# Side-chain swaps in an antibody Fv against a bacterial flavin reductase-like protein

The target is a bacterial flavin reductase-like domain-containing protein.

Target sequence: MVEYDDFRSGMRRLAAGVSIISTMGNDGPLGITATAVTSLSPDPPSVLCCVNKNLRVGNAIQDNRRFCLNMLRQEHHELARRFAGMDGHRGPDKFSEGGWVDLPSGTPALSDSLVSFDCELDRVIEAGTHYVLIGRITEIRLGELGNPLVYCDGTFSSLLPL

Starting Fv sequences: VH: QVQLVQSGAEVKKPGSSVKVSCKASGYTFTDYLMNWVRQAPGQGLEWMGEIYPNDGRAYYNEKFKAKATITADKSTSTAYMELSSLRSEDTAVYYCARRPTHFMNYFDYWGQGTTVTVSS VL: DIQMTQSPSSLSASVGDRVTITCRASQDIYNELNWYQQKPGKAPKLLIYYADKLQSGVPSRFSGSGSGTDFTFTISSLQPEDIATYFCQQGEYNPLTFGGGTKVEIK

Computed backbone of the complex, before any changes:
Amino acid sequence: MVEYDDFRSGMRRLAAGVSIISTMGNDGPLGITATAVTSLSPDPPSVLCCVNKNLRVGNAIQDNRRFCLNMLRQEHHELARRFAGMDGHRGPDKFSEGGWVDLPSGTPALSDSLVSFDCELDRVIEAGTHYVLIGRITEIRLGELGNPLVYCDGTFSSLLPL
Amino acid sequence: QVQLVQSGAEVKKPGSSVKVSCKASGYTFTDYLMNWVRQAPGQGLEWMGEIYPNDGRAYYNEKFKAKATITADKSTSTAYMELSSLRSEDTAVYYCARRPTHFMNYFDYWGQGTTVTVSS
Amino acid sequence: DIQMTQSPSSLSASVGDRVTITCRASQDIYNELNWYQQKPGKAPKLLIYYADKLQSGVPSRFSGSGSGTDFTFTISSLQPEDIATYFCQQGEYNPLTFGGGTKVEIK
């Protein structure tokens, strides 16, 4: 049986791009920093992300059937900390920084992301501690080119040329 | 098993400072936020602030921002809180407490507490 | 700061009694409400998180309910070892804040 701390140590080896998953809840915008995200299919165009079942953002997405996946630049490392609960800001105060705009769908998006995928929720799978959320991409906001924000070994990093 | 072991009781004069330690074991120290909570005699609990040992960044309750300095030493898996310019109202038990993950704002493990007594 | 108002401040009950403690937040904290037990001379111990989720190793006689601003903590059948002070705590807003506590005694 795998101990929880061994699992976490193993997962720290996974280098991952950092995103913020955003949605509009009944009481205003909600969002969470996530690394468990991936392209799923080009036909239909879709993404997959995982959200802890205890968080309001997952329930809000299921209720309104929409979310935005905002892929972050290296310059967004403080914003990533904020939406991960790492900077001491909690609740609605998270959105006090960053350029957040409402898409035509009503979903909040980060205006200066590398790219934002506006999604309609296609499928939800409950798996252990998390929901697996499959989103059908309905609109893409492609941002300026830039260096992505990466998370590896418990730290936020950027890419360096080889 | 997770353990948080704090330094021993302190008796201090007004105007001095004190540094309380919290040594963590049984988990990866740099993966969890460490928090400090005080309890004045016969009183409730007050959150003072937190540190993420991975990056050394601390965040404070505004009430304690001028009083407390929270630090962490990754090499010894130890968090510290220093209280400056001690006054009698700083007499309390000070606890360290761990958050289980960075998305969860509850304290799953607590140190035994350190009594700081400030008297002339 | 979010004010957390606990009621009652103290109570006495007999072994086997159902004990109910309430906690009211000064504004909506959704489900970000936790409950702790503190025995005399000891550190607090987490019992309930996210309003209604039981921490591992905590007896099933302890439960929590509520959302928004009004929360309830219940001991279904009070035991002698449950003599303690119980605190609620909100996690939605900085600073994190605790209720004033409820001291539970055996008659």

All structures and binding effects described here are predicted by computation, and none has been measured.

## CDR-H3 and the target loop around R90

The first candidate carries H:F103Q, which is predicted to stabilize the complex. (H: and L: mark the binder's heavy and light chains, numbered sequentially along each, and target residues have no prefix.) The CDR-H3 phenylalanine rests against I32, L55 and A84, and glutamine reaches the same residues. Although these side chains are nonpolar, the site may suit something slimmer and more flexible than an aromatic ring. The swap is kept, and this candidate becomes the current lead.

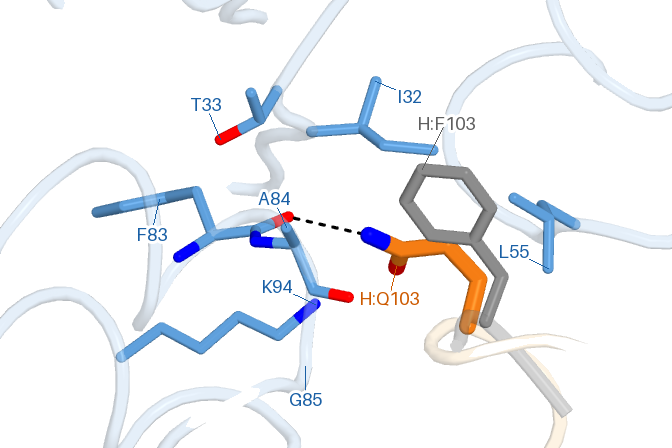
H:F103Q is shown near target I32, L55, F83 and A84, with the old side chain in gray, the new one in orange and target residues in blue. The close-ups each come from a single predicted structure, whose polar contacts are dashed; some don't hold up in repeat predictions, and the text doesn't count them.

With H:N105G, the modelled interaction gets much weaker. The asparagine, also in CDR-H3, lies against R90 and hydrogen-bonds to it, whereas the glycine candidate yields no reliable bound structure. Removing the side chain probably costs the hold on R90 and may also loosen the loop, though neither effect can be inspected directly. H:N105 stays.

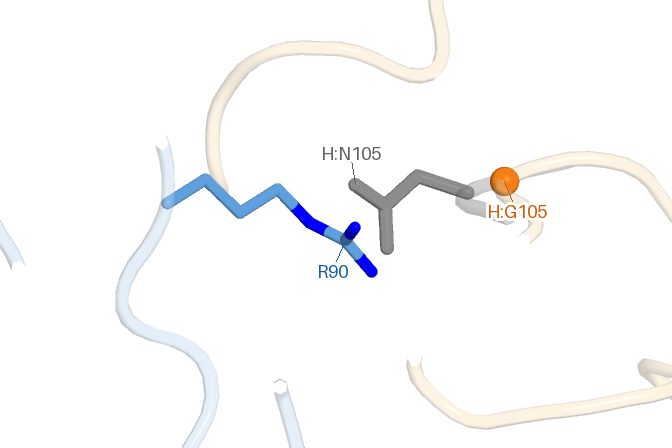
The site of H:N105G is shown with target R90.

L:N94T, in CDR-L3, brings a predicted loss. Threonine keeps the hydrogen bonds that asparagine makes to R90 and the G88 backbone, but it no longer fits closely against R90. H:Q103 also loses its contact with A84. The shorter, branched side chain seems to supply the right polar group with a poorer shape, and the asparagine is retained.

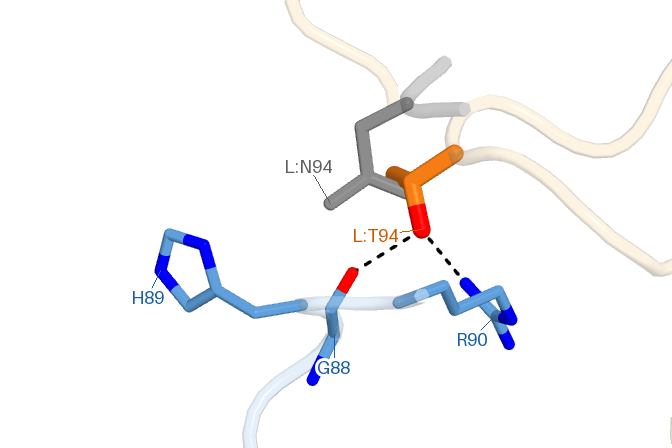
L:N94T is shown beside target G88, H89 and R90.

## CDR-H2, CDR-H1 and the base of CDR-L3

The modelled interface deteriorates sharply with H:D55N. The CDR-H2 aspartate forms a salt bridge with R81, while the neutral asparagine only grazes it, and nearby H:R57 stops resting against R81 as well. Because aspartate and asparagine are nearly the same size, the missing charge is the likely cause. The acid may also offset repulsion between H:R57 and R81, so that losing it costs more than the salt bridge alone. The current lead keeps H:D55.

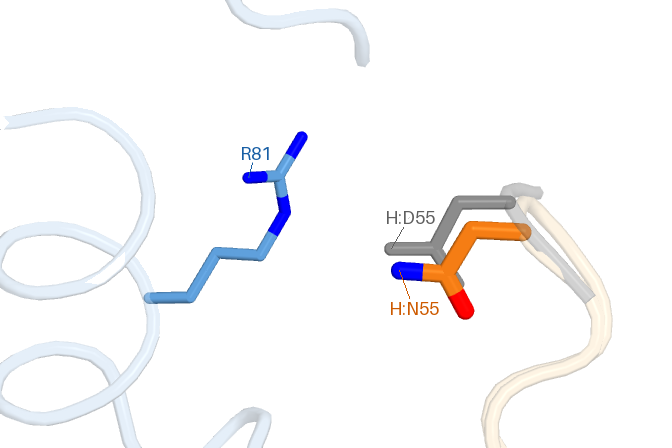
H:D55N is shown next to target R81.

At the adjacent position, H:N54Q leaves predicted binding essentially unchanged. In the current lead, the asparagine makes only faint contact with G154 and T155. The longer glutamine hydrogen-bonds to T155 and the G154 backbone, yet brings no advantage. Such bonds may simply replace those the same groups would make with water. The swap is not adopted.

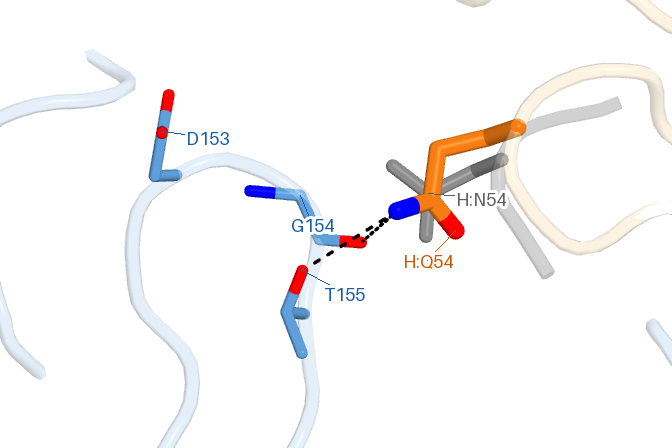
H:N54Q is shown with target D153, G154 and T155.

L:L96I neither strengthens nor weakens the modelled interaction appreciably. Leucine and isoleucine both sit against R90 from this CDR-L3 position. They have the same volume and nonpolar character, and the different branch point appears to matter little. Leucine remains.

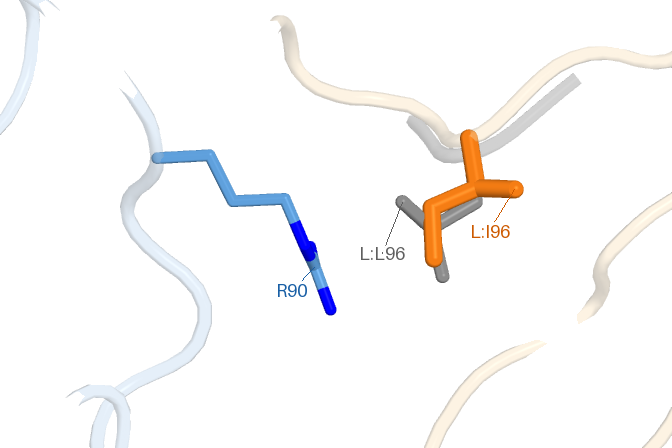
L:L96I is shown alongside target R90.

The prediction is also about level for H:Y27L. This CDR-H1 residue just brushes D5, whether it is tyrosine or leucine. The ring and hydroxyl therefore seem to contribute little at this edge of the interface, and the current lead is left as it is.

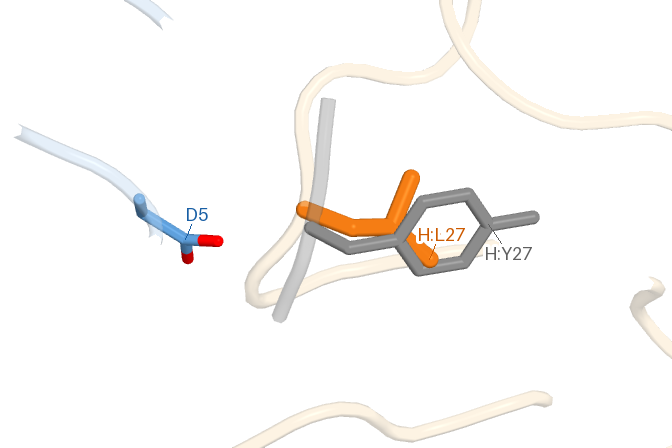
H:Y27L is shown near target D5.

H:D31R, further along CDR-H1, is predicted to destabilize the complex. The aspartate lies against R8 and forms salt bridges with R8 and R12, both in a target helix. Arginine instead brings a positive charge close to them, and this switch from attraction to repulsion probably explains the result. The effects spread: H:Y32 loses contact with R8, H:Q103 loses contact with A84, and L:Y30 trades a hydrogen bond to D27 for one to N59. The aspartate is preserved.

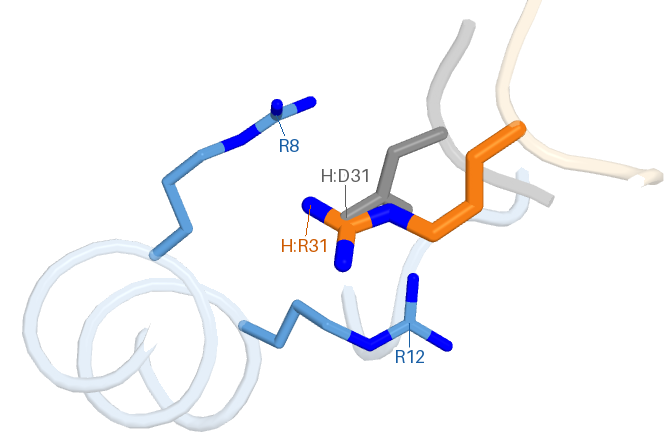
H:D31R is shown with target R8 and R12.

## The CDR-H3 tip and the surfaces near target N54 and R56

H:Q103A produces no clear predicted gain or loss. Alanine only skims I32, L55, A84, G85 and K94, giving up the closer fit of glutamine. H:H102 gains a backbone-to-backbone hydrogen bond with A84 but loses its contact with M86, and H:Y32 loses its contact with R8. These changes may offset each other. Since alanine does about as well as glutamine, the earlier improvement may owe more to removing phenylalanine than to any particular glutamine contact. H:Q103 is carried forward.

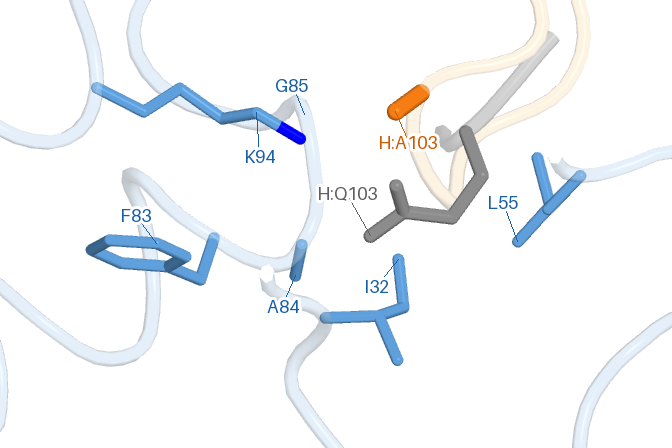
H:Q103A is shown among target I32, L55, A84, G85 and K94.

With L:K53R in CDR-L2, the modelled interaction holds steady. Lysine has only marginal contact with target N54, whereas arginine hydrogen-bonds to it. The positive charge is conserved, and the added bond, made by a long, flexible side chain, apparently contributes little. The current lead keeps its lysine.

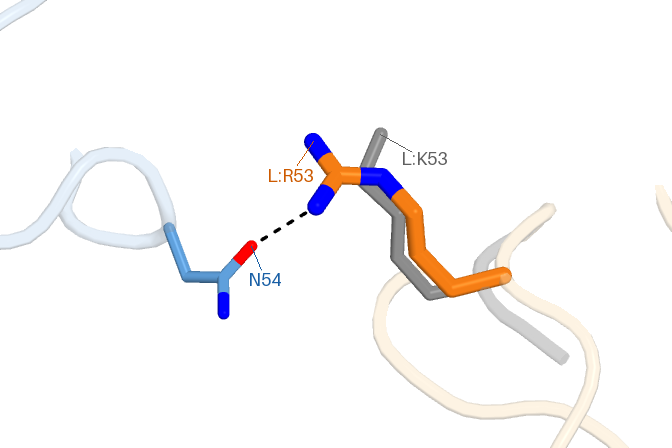
L:K53R is shown beside target N54.

L:Y30F makes little difference to the predicted stability of the complex. The CDR-L1 tyrosine rests against D27 and R56 and hydrogen-bonds to D27. Phenylalanine keeps only the contact with R56, and H:D31 also fits less closely against R8. In this background the hydroxyl seems dispensable, perhaps because the ring against R56 does most of the work. With nothing gained, tyrosine stays.

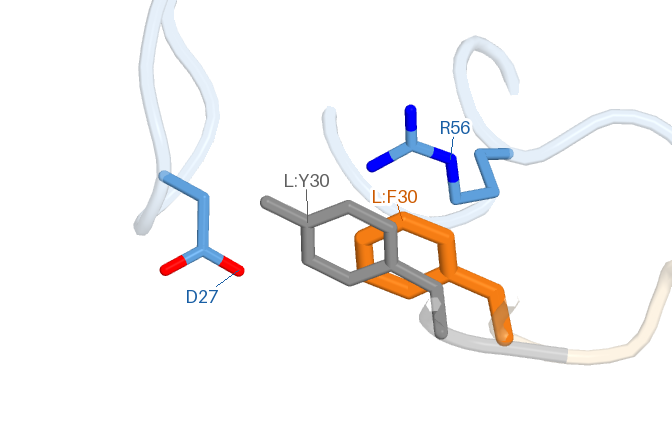
L:Y30F is shown with target D27 and R56.

H:M104E gives a large predicted gain. The CDR-H3 methionine makes only glancing contact with target N52 and N54, while glutamate hydrogen-bonds to N54. A carboxylate is a strong acceptor for an asparagine amide and plausibly suits this polar patch better than methionine does. Its negative charge may also complement a target surface rich in arginine, although no salt bridge appears. This candidate, carrying H:Q103 and H:E104, becomes the current lead.

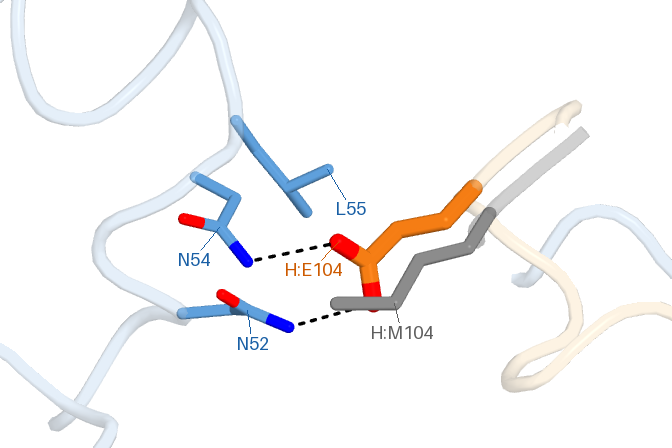
H:M104E is shown near target N52, N54 and L55.

The modelled interaction gets much weaker with L:Y50R. Both side chains lie against target N54 from CDR-L2, so the visible differences are elsewhere. H:E104 loses its hydrogen bond to N54, H:Y52 loses contact with M86, and H:Q103 loses contact with A84, while H:Y32 gains a hydrogen bond to R8. The tyrosine ring may help hold CDR-H3 in place, and an arginine could distract the glutamate from its partner. The swap is dropped.

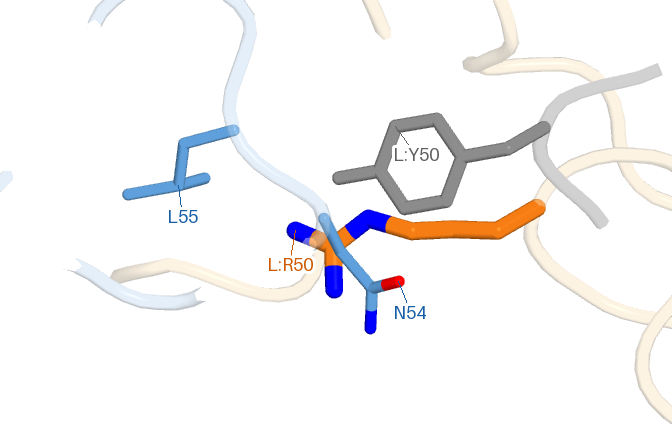
L:Y50R is shown next to target N54 and L55.

H:E104Q is predicted to destabilize the complex severely. Glutamine has almost the same shape as glutamate and can form hydrogen bonds, yet here it makes only faint contact with target N54. A new hydrogen bond from H:Y32 to R8 does not compensate. Methionine and glutamine are both neutral and both fare much worse than glutamate, which points to the charged carboxylate as the useful feature. H:E104 is retained.

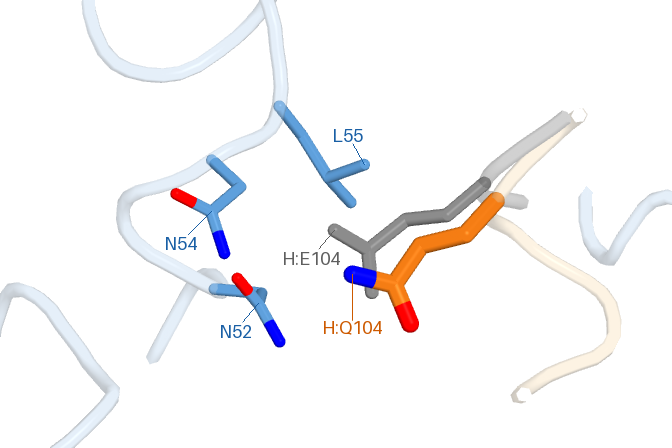
H:E104Q is shown with target N52, N54 and L55.

## CDR-L3 and CDR-L1

L:Y93W makes the modelled interface deteriorate. Tyrosine and tryptophan both rest against P92 from CDR-L3, as aromatic rings often do with proline, and no other contact changes. The larger ring may be harder to accommodate, but the contacts do not explain the loss. The current lead keeps tyrosine.

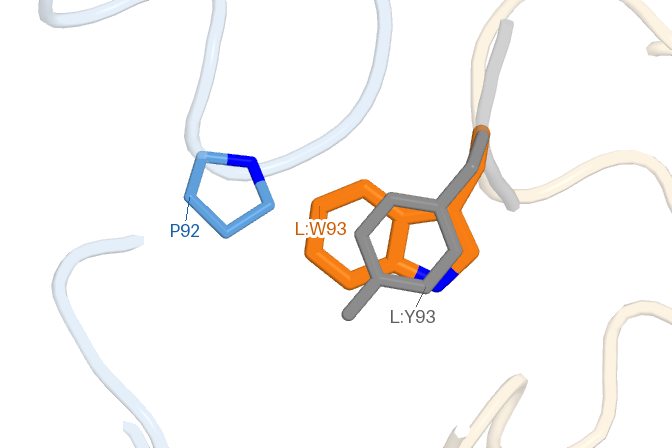
L:Y93W is shown beside target P92.

With L:E32D, the modelled interface improves. Neither glutamate nor aspartate makes a persistent contact with the target from this CDR-L1 position, but nearby L:Y30 gains a hydrogen bond to R56. The benefit is therefore likely to be indirect. A shorter side chain with the same charge may let the tyrosine and R56 settle into a better arrangement. The swap joins H:Q103 and H:E104 in the current lead.

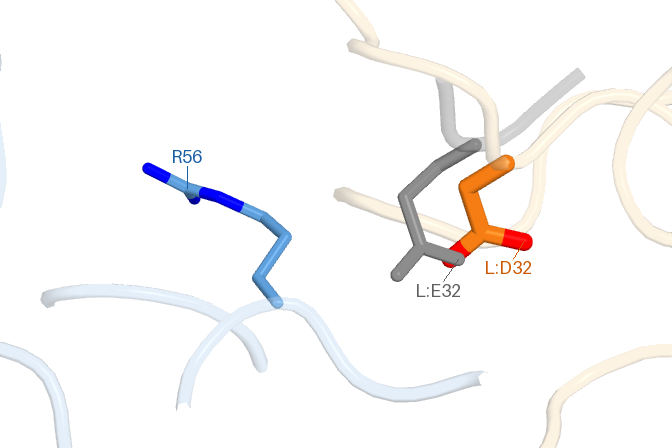
L:E32D is shown with target R56.

L:Y30L causes a large predicted loss. The tyrosine now hydrogen-bonds to both D27 and R56, and leucine keeps only the nonpolar contact with R56. Phenylalanine also lacks the hydroxyl and was tolerated, which suggests that a flat aromatic ring suits this arginine better than a branched aliphatic group. However, phenylalanine was tried before H:M104E and L:E32D, so the hydroxyl may have become more important since. L:Y30 stays.

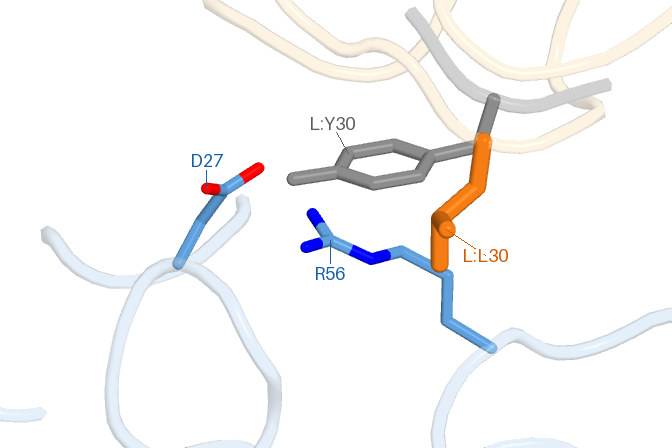
L:Y30L is shown near target D27 and R56.

## The complex as a whole

The best design overall combines H:F103Q, H:M104E and L:E32D. Its predicted binding is much stronger than that of the starting Fv, and its interface is modelled with confidence. In this structure, H:Q103 also hydrogen-bonds to the F83 backbone.

Final Fv sequences: VH: QVQLVQSGAEVKKPGSSVKVSCKASGYTFTDYLMNWVRQAPGQGLEWMGEIYPNDGRAYYNEKFKAKATITADKSTSTAYMELSSLRSEDTAVYYCARRPTHQENYFDYWGQGTTVTVSS VL: DIQMTQSPSSLSASVGDRVTITCRASQDIYNDLNWYQQKPGKAPKLLIYYADKLQSGVPSRFSGSGSGTDFTFTISSLQPEDIATYFCQQGEYNPLTFGGGTKVEIK

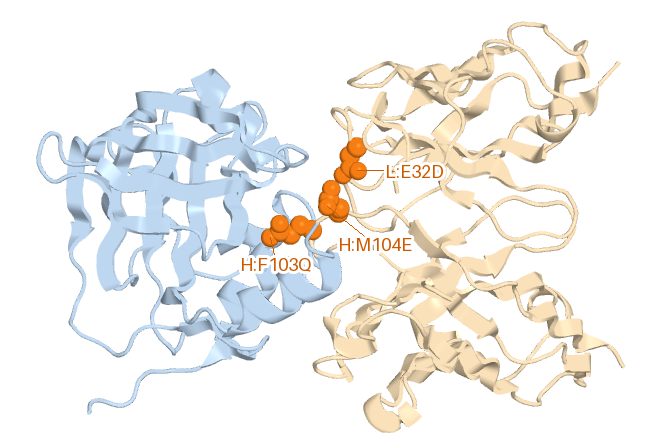
The final complex is shown with the target in pale blue, the binder in pale orange and the side chains that differ from the start as orange spheres.

## What the target asks of a binder

The predictions favor acidic side chains at several points on this arginine-rich surface. H:D31 pairs with R8 and R12, and H:E104 hydrogen-bonds to target N54. Aspartate is also strongly preferred over asparagine at H:D55, although its salt bridge with R81 is not evident in the final structure. Salt bridges from H:E50 to R90, H:R57 to E78 and L:E92 to R56 are present, but no swap probes them.

Around R90, the models favor asparagine at H:N105 and L:N94, where hydrogen bonding comes with a close fit, and accept leucine or isoleucine at L:L96. They favor an aromatic ring at L:Y30 against R56, and tyrosine at L:Y50 against N54 and at L:Y93 against P92. Near I32, L55 and A84, H:Q103 appears to suit a modest side chain such as glutamine or alanine better than phenylalanine. Just behind the contact surface, the shorter acid is preferred at L:D32.

The predictions argue against neutralizing H:D55 or H:E104, placing arginine at H:D31 or L:Y50, stripping the side chain from H:N105, replacing the L:Y30 ring with leucine, and enlarging L:Y93 to tryptophan. An extra hydrogen bond does not guarantee a predicted gain, as H:N54Q and L:K53R show. The modelled interface responds most to well-placed negative charge and to side chains whose shape fits the target.